Side-chain replacements in a minibinder against a SPOR domain-containing protein

The target is a SPOR domain-containing protein from Nitrosomonadales.

Target sequence: MSKTLAFLLLVLALPAHAEADAVVSAVQMPAWLHRGESTRPLRVGLELQNGDKISTGKQARVYVQTADGSTVKLGESASLTLNNLSQQRAEDSIFSAALEVAKGAFRFTTGKLEKLRAREVAVKVAGATIGIRGTDVWGKDGDEMGVVCLIEGKIDVAGADNVPFVMDQPLSFYKMPKGAAPMPVGPVDSEQLKKWAQETDINQPAASLGGNWKVELLVAPDQASALSAYDQWRSAGYDVRLLPVEKDGGWVYSLRIVQLANRAEAQQFAQQLKGNLGAENPIVSR

Starting binder sequence: SEELKEAIELLEEYIEKIKNLSYSQLKKLFDLTDEEFENLTFEKFKEIIGLDEDEEDEEDEDEVQYLKELVKEMYIILVFRRNKNKEKEKKQ

Computed backbone of the complex, before any changes:
């Protein structure tokens, strides 16, 4: 019944909101959303749409939850495009997605199909197309090599040479060196798998669903300096918010990162950002 | 609520959109006369976008607080864009 909020915004003619097919659940910054001609920092809680592209900076991570209960993890210096996102009619109950990882590492871990009959998910990486079936799969399009590693379950693979095959042996991988023929599927070394998993796991402070801790990066004395810093931080892939604060009969402008999970992570993040882009003495709050 | 989620995403889209709009486009977007835009207060802006700050805000959810902060952010950007364009027109 917030008639006024919904009325004005709907009158400005945006399409009716459909149930989310994919949601950003955590961001270890910096990361960007590319939608249409717009680029902005990636926000936790964002509902993804067809054609959206996510990119990550150095040491960054992004988690996406899909409607079928699956998790997509994206590693550093990576690019993920989401297409053909849909949830079919309730009677068919099919989740569909076509994901493209243009560079970097990802991990796709299927969830349980509780109310869905099926999932029709494909992932393109390093020239290969992976058909997902109840799976835990890691992959990467690296500078010298593409890799697909089946951790658990079964995948259909159409390799770079477009010859289809199945991977159904746990802890196996398919390697595609740049400029050479793909190598046969073989077993993965346990230490190598550990290193690959770490490339997609969040390992530094991150914003996440349900987080409510903040890092105040700086306080600007006027609008011009505030918006300059705001634009710098957001261009760098940090989802900062700008908040006017009344002080001594005037206004100052707080620049903050929000949605950190707890005090300890916020403190670690503040320390990591100290000295960057004018954030000389970051302050943690709730 | 689903309505609140939609409002949040819409405001975020508008925050990115207004960064690139001309003075004339900003007035048209919010259906403002020159006088209304030049004298735009935060309280008036809240009325224009339909933000209702009734007592239920004290039963506050994180999403409501986030929405309120987005509205303030949008207002600051809008007023800054207005003032910057006004300075450009004077120098021309």
């Amino acid at each position: 019944m917030s008639k006024t909020l919904a009325f004005l915004l709907l009158v400005l003619a945006l399409p009716a909101h459909a149930e989310a097919d994919a949601v950003v659940s955590a961001v270890q910054m910096p990361a960007w959303l590319h939608r249409g001609e717009s680029t902005r920092p990636l926000r936790v809680g964002l509902e993804l749409q067809n054609g959206d592209k996510i990119s990550t900076g150095k040491q960054a991570r992004v988690y996406v939850q899909t409607a079928d209960g699956s998790t997509v993890k994206l590693g550093e210096s990576a690019s993920l495009t989401l297409n053909n996102l849909s949830q079919q009619r309730a009677e068919d109950s099919i989740f569909s997605a076509a994901l493209e990882v243009a560079k970097g590492a990802f991990r796709f871990t299927t969830g349980k199909l509780e109310k869905l009959r099926a999932r029709e998910v494909a992932v393109k990486v390093a020239g290969a197309t992976i058909g997902i079936r109840g799976t835990d799969v890691w992959g990467k399009d690296g500078d010298e090599m593409g890799v697909v590693c089946l951790i658990e379950g079964k995948i259909d693979v159409a390799g770079a040479d477009n010859v289809p095959f199945v991977m159904d042996q746990p802890l196996s991988f398919y390697k595609m060196p740049k400029g050479a023929a793909p190598m046969p599927v073989g077993p993965v070394d346990s230490e190598q798998l550990k290193k690959w998993a770490q490339e997609t796991d969040i390992n530094q402070p991150a914003a996440s669903l349900g987080g409510n801790w903040k890092v105040e990066l700086l306080v600007a004395p006027d609008q011009a300096s505030a918006l300059s810093a705001y634009d710098q931080w957001r261009s760098a892939g940090y989802d900062v918010r700008l908040l006017p604060v009344e002080k001594d009969g005037g206004w100052v402008y707080s620049l903050r990162i929000v949605q950190l999970a707890n005090r300890a992570e916020a403190q670690q993040f503040a320390q990591q950002l100290k000295g960057n882009l004018g954030a000389e003495n970051p302050i943690v709050s709730r | 609520s689903e309505e609140l989620k939609e409002a949040i995403e819409l405001l975020e889209e508008y925050i990115e959109k207004i960064k690139n709009l001309s003075y004339s486009q900003l007035k048209k977007l919010f259906d403002l006369t020159d006088e209304e835009f030049e004298n735009l207060t935060f309280e008036k802006f809240k009325e224009i976008i339909g933000l209702d700050e009734d007592e239920e805000d004290e039963e506050d959810e994180d999403e409501v607080q986030y929405l309120k902060e987005l509205v303030k952010e949008m207002y600051i950007i809008l007023v800054f864009r207005r003032n910057k364009n006004k300075e450009k027109e004077k120098k021309q």

All structures and effects described here come from computation, not from experiment.

The first mutant has aspartate in place of Ile8, a residue in the binder's first helix that only grazes target Arg43. Compared with the starting design, its predicted binding is judged worse, and it is set aside. The mutant cannot be placed reliably on the target. Although aspartate could pair with arginine, losing a hydrophobic side chain may unsettle the binder's own fold.

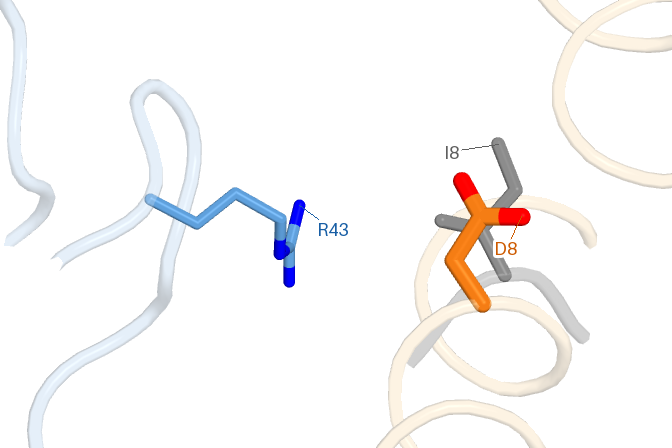
Aspartate (orange) in place of binder Ile8 (gray), with target Arg43 (blue). These views use one predicted model apiece and draw its polar contacts as dashes; a bond that most other predictions lack is treated as absent in the text.

The next mutant has tyrosine in place of Leu10, which rests against target Leu14, and leucine in place of Glu69, a fifth-helix residue lying on target Leu243. These replacements are predicted to yield a far looser binder and are dropped. No dependable complex emerges. Crowding by the ring or loss of the charge could be responsible, but the two cannot be separated.

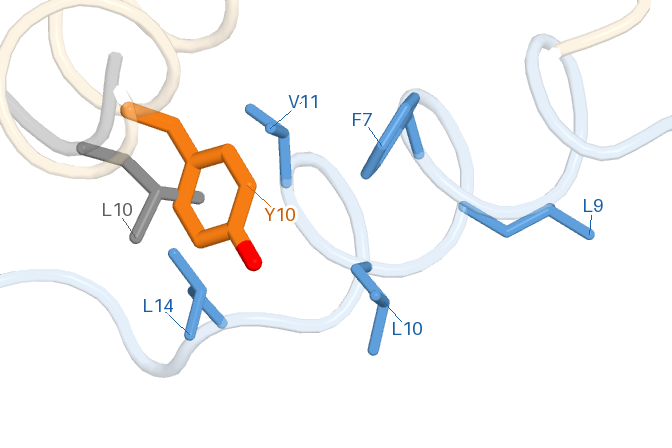
Tyrosine in place of binder Leu10, with target Phe7, Val11 and Leu14.

Histidine in place of Asn83 alters a fifth-helix position that just reaches target Gln223. The computed effect on binding is about neutral, and asparagine stays. Histidine finds no lasting partner, and binder Glu6 loses its contact with target His17, which suggests that neither original contact contributes much.

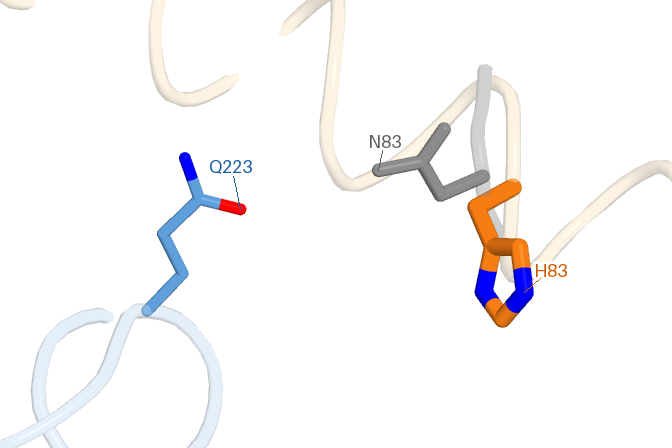
Histidine in place of binder Asn83, with target Gln223.

Phenylalanine in place of Tyr14, in the first helix, is combined with glutamine in place of Glu73, in the fifth. Tyr14 touches target Leu12. Glu73 forms a salt bridge with target Arg241 and hydrogen bonds with target Tyr230 and the Leu242 backbone, nestling against both of the latter residues. In the prediction, the pair appears to impair binding severely and is not kept. The binder's placement becomes uncertain. Neutralizing the well-connected Glu73 is a plausible cause, although the missing tyrosine hydroxyl may also matter.

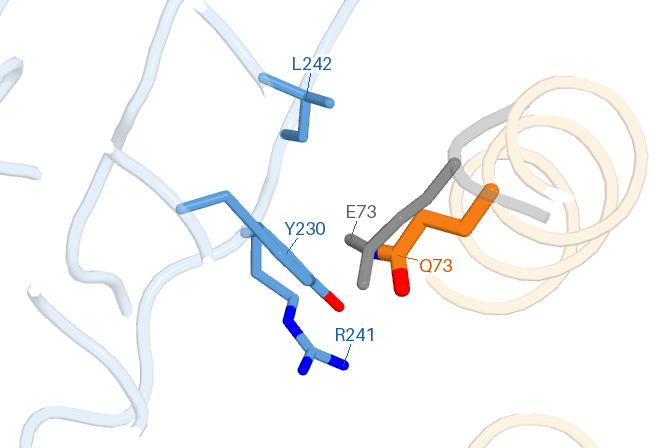
Glutamine in place of binder Glu73, overlaid on the earlier complex, with target Tyr230, Arg241 and Leu242.

Another mutant carries glutamine in place of Glu12 and arginine in place of Glu16, both in the first helix. Glu12 forms salt bridges with target Arg40 and Arg43, while Glu16 lies against target Arg40 and pairs with target Arg234. The replacements are expected to make the design bind far worse, and both are discarded. No reliable contacts can be read. Trading two negative charges for a neutral and a positive one probably turns attraction to these arginines into repulsion.

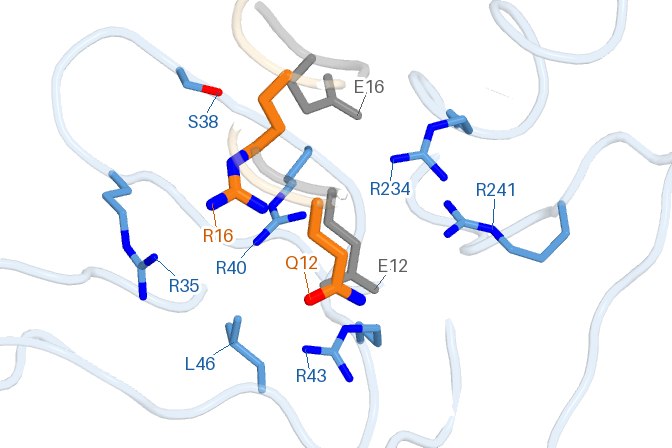
Glutamine and arginine in place of binder Glu12 and Glu16, overlaid on the earlier complex, with target Arg40, Arg43 and Arg234.

Phenylalanine in place of Leu10, the partner of target Leu14, comes with tryptophan in place of Leu70, a fifth-helix residue that brushes target Arg241. Against the best design so far, still the starting sequence, modelled binding is judged far worse, and the mutant is rejected. It has no well-defined position on the target. Either ring may be too bulky for a leucine site, although neither aromatic replacement of Leu10 has been examined alone.

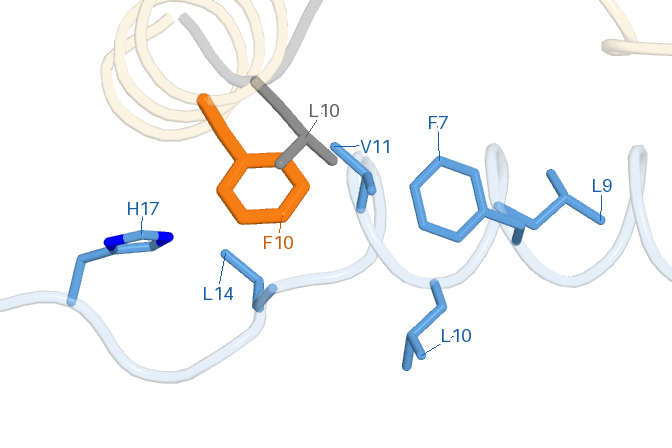
Phenylalanine in place of binder Leu10, with target Phe7, Val11, Leu14 and His17.

Aspartate in place of Tyr66 changes a fifth-helix residue that lies against target Arg43 and Arg241 and hydrogen bonds to the latter. This is predicted to yield a much looser binder, so tyrosine remains. The complex is no longer modelled with confidence. Aspartate offers a complementary charge but probably lacks the reach and flat surface that the ring presents to the arginines.

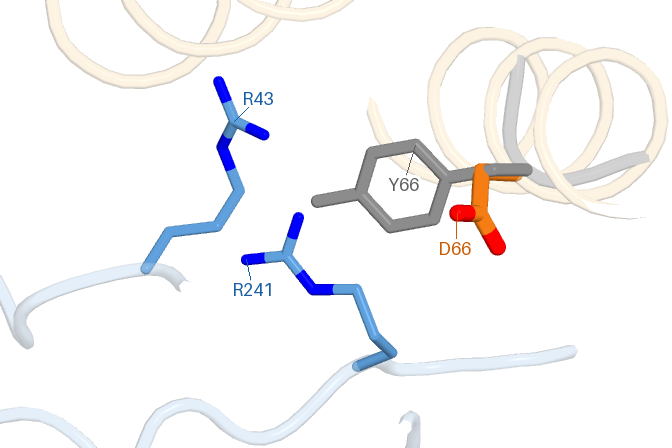
Aspartate in place of binder Tyr66, overlaid on the earlier complex, with target Arg43 and Arg241.

The next mutant has glycine in place of Lys5, which forms a salt bridge from the first helix to target Glu47, and arginine in place of Glu12, the partner of target Arg40 and Arg43. The computed effect is strongly unfavorable, and neither replacement is retained. No trustworthy arrangement is found. As with glutamine at position 12, loss of the acid may be to blame, but glycine also removes a charge and could weaken the helix.

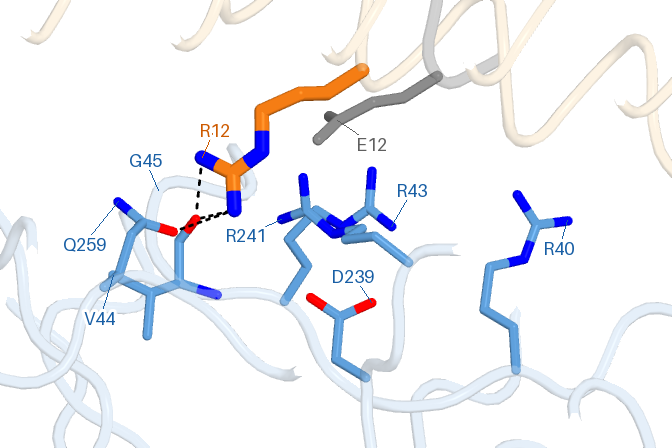
Arginine in place of binder Glu12, with target Arg40, Arg43, Asp239 and Arg241.

In the fifth helix, valine in place of Leu67 accompanies leucine in place of Phe80. Leu67 has no persistent target contact, whereas Phe80 sits on target Ala224 and Leu227. The pair appears to impair predicted binding greatly and is left behind. The new contacts are unresolved. Leucine may cover the hydrophobic patch less fully, or the beta-branched valine may disturb the helix.

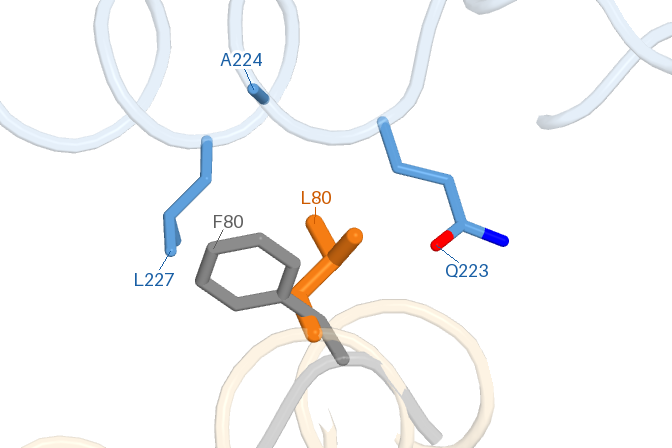
Leucine in place of binder Phe80, with target Gln223, Ala224 and Leu227.

Histidine in place of Glu16 is paired with tyrosine in place of Gly50. Glu16 engages target Arg40 and Arg234, and Gly50, in a loop, hydrogen bonds through its backbone to target Thr4. Together the replacements make the design bind far worse in the model, and they are not adopted. The binding geometry is uncertain. Like arginine, histidine forfeits the salt bridge at position 16, and the loop may need a conformation that glycine adopts more easily than tyrosine.

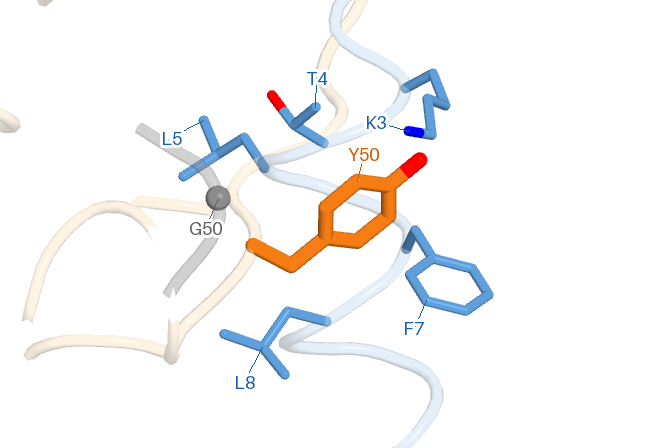
Tyrosine in place of binder Gly50, overlaid on the earlier complex, with target Lys3, Thr4 and Leu5.

Threonine in place of Ile76 alters a fifth-helix residue that contacts target Leu242, Pro244 and Tyr253. Relative to the starting design, predicted binding is judged far better, and this mutant becomes the best design so far. Thr76 still meets target Leu242 and Tyr253 but not Pro244, and binder Glu9 gains a salt bridge with target Arg43. The smaller side chain may let the helices settle more favorably, although the local contacts alone do not explain so large a gain.

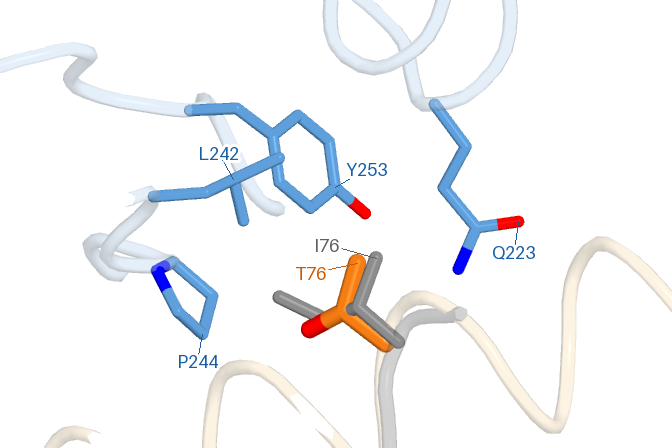
Threonine in place of binder Ile76, with target Leu242, Pro244 and Tyr253.

With Thr76 carried forward, the next mutant has isoleucine in place of Glu9. This first-helix glutamate pairs with target Arg43 and lies against target Glu47, hydrogen bonding to its backbone despite their like charges. The replacement is expected to yield a looser binder and is dropped. Ile9 only skims those two residues, and binder Glu2 is no longer near target Glu47. The lost polar bonds seem to outweigh any relief of repulsion.

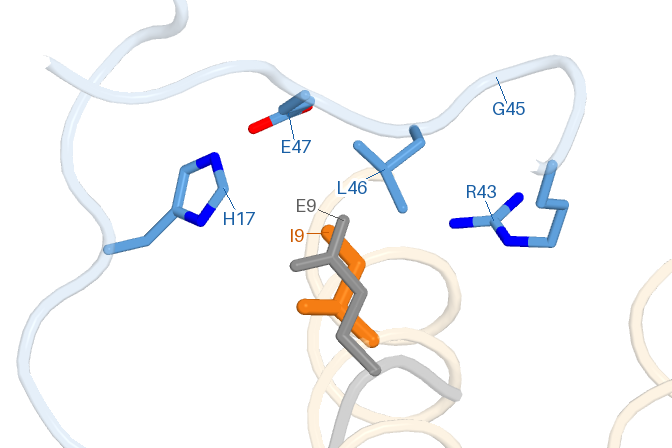
Isoleucine in place of binder Glu9, with target Arg43 and Glu47.

Phenylalanine in place of Lys5 comes with lysine in place of Glu6. In the best design so far, Lys5 makes only glancing contact with target Glu47, and Glu6 has no consistent partner. Essentially no effect on binding is predicted, and the pair is not kept. Phe5 makes no lasting contact, Lys6 leans on target His17, and binder Glu2 again leaves the vicinity of target Glu47. This end of the first helix seems tolerant of change.

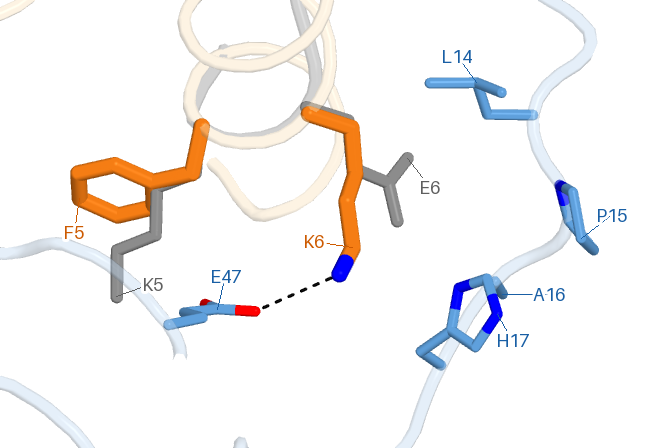
Phenylalanine and lysine in place of binder Lys5 and Glu6, with target His17 and Glu47.

Asparagine in place of Asp31, in a loop, is combined with leucine in place of Lys84, in the fifth helix. Neither original residue holds a contact with the target. The pair appears to improve modelled binding and joins Thr76 in the best design so far. Asn31 stays out of the interface, Leu84 lightly touches target Leu227, and the binder shifts. Binder Ile15, Phe80 and Arg81 gain contacts with target Tyr230, Tyr253 and Leu227, respectively. Binder Lys19 moves away from the like-charged target Arg234, while binder Glu69 and Leu70 release target Leu243 and Arg241. Better hydrophobic packing may underlie the gain, but neither replacement can be credited alone.

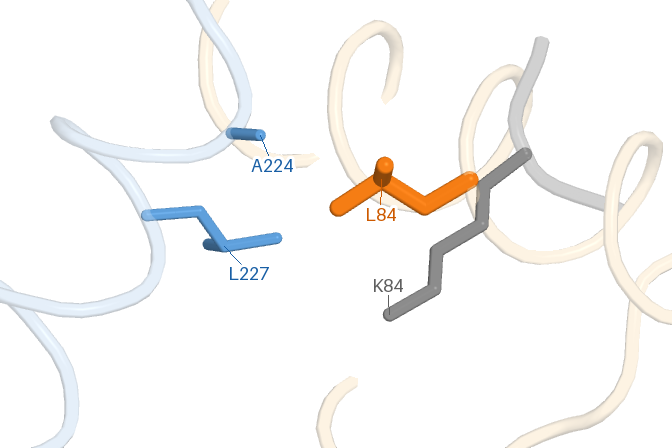
Leucine in place of binder Lys84, with target Ala224 and Leu227.

On this background, isoleucine in place of Glu9 is paired with glutamine in place of Glu89. Glu9 bonds to target Arg43 and the Glu47 backbone, while Glu89, in the fifth helix, has no regular target partner. The predicted effect is strongly unfavorable, and the mutant is discarded. Ile9 rests on target Glu47 without either polar bond, and Gln89 remains unengaged. The binder shifts so that its Tyr14 meets target Leu12 and its Glu2 leaves target Glu47, while its Glu12 loses the salt bridge to target Arg40 and its Ile15 parts from target Tyr230. Given the earlier result for isoleucine alone, removing Glu9 probably accounts for at least part of the decline.

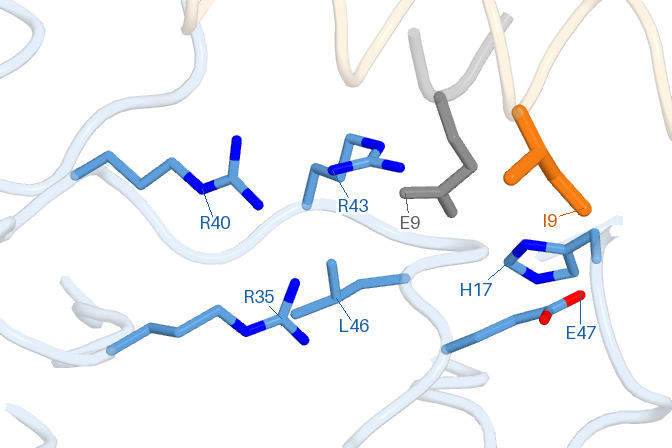
Isoleucine in place of binder Glu9, with target Arg40, Arg43 and Glu47.

The best design overall has asparagine in place of Asp31, threonine in place of Ile76 and leucine in place of Lys84. It is predicted to bind far better than the starting design, and its interface is modelled with confidence.

Final binder sequence: SEELKEAIELLEEYIEKIKNLSYSQLKKLFNLTDEEFENLTFEKFKEIIGLDEDEEDEEDEDEVQYLKELVKEMYTILVFRRNLNKEKEKKQ

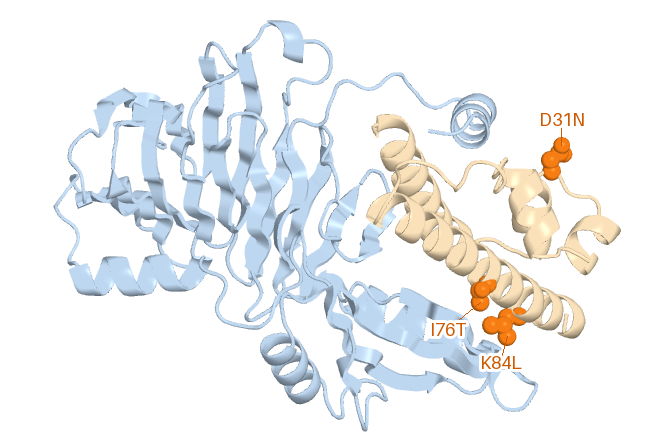
The whole final complex, with the target in pale blue, the binder in pale orange and side chains that differ from the start as orange spheres.

The predictions favor a binder that meets the target's arginines with glutamates. In the first helix, Glu9, Glu12 and Glu16 together engage target Arg40, Arg43 and Arg234, and in the fifth, Glu73 links target Arg241, Tyr230 and the Leu242 backbone. Of these, only Glu9 is supported by a single replacement. The predictions also favor tyrosine over aspartate at binder position 66, and the small threonine over isoleucine at position 76, beside target Leu242. Binder Ile15, Ile77 and Phe80 supply hydrophobic cover for target Leu227, Tyr230 and Tyr253, in an arrangement reached with Asn31 and Leu84 together. Nearby, binder Arg81 pairs with target Asp231, and binder Asn83 hydrogen bonds to target Gln223.

Binder positions 5 and 6 seem permissive. The predictions argue against neutralizing or reversing the arginine-facing glutamates, and against placing aspartate at position 8 or 66 merely because an arginine is close. On the weaker evidence of paired replacements, they also disfavor aromatic rings at positions 10, 50 and 70 and a smaller side chain at position 80.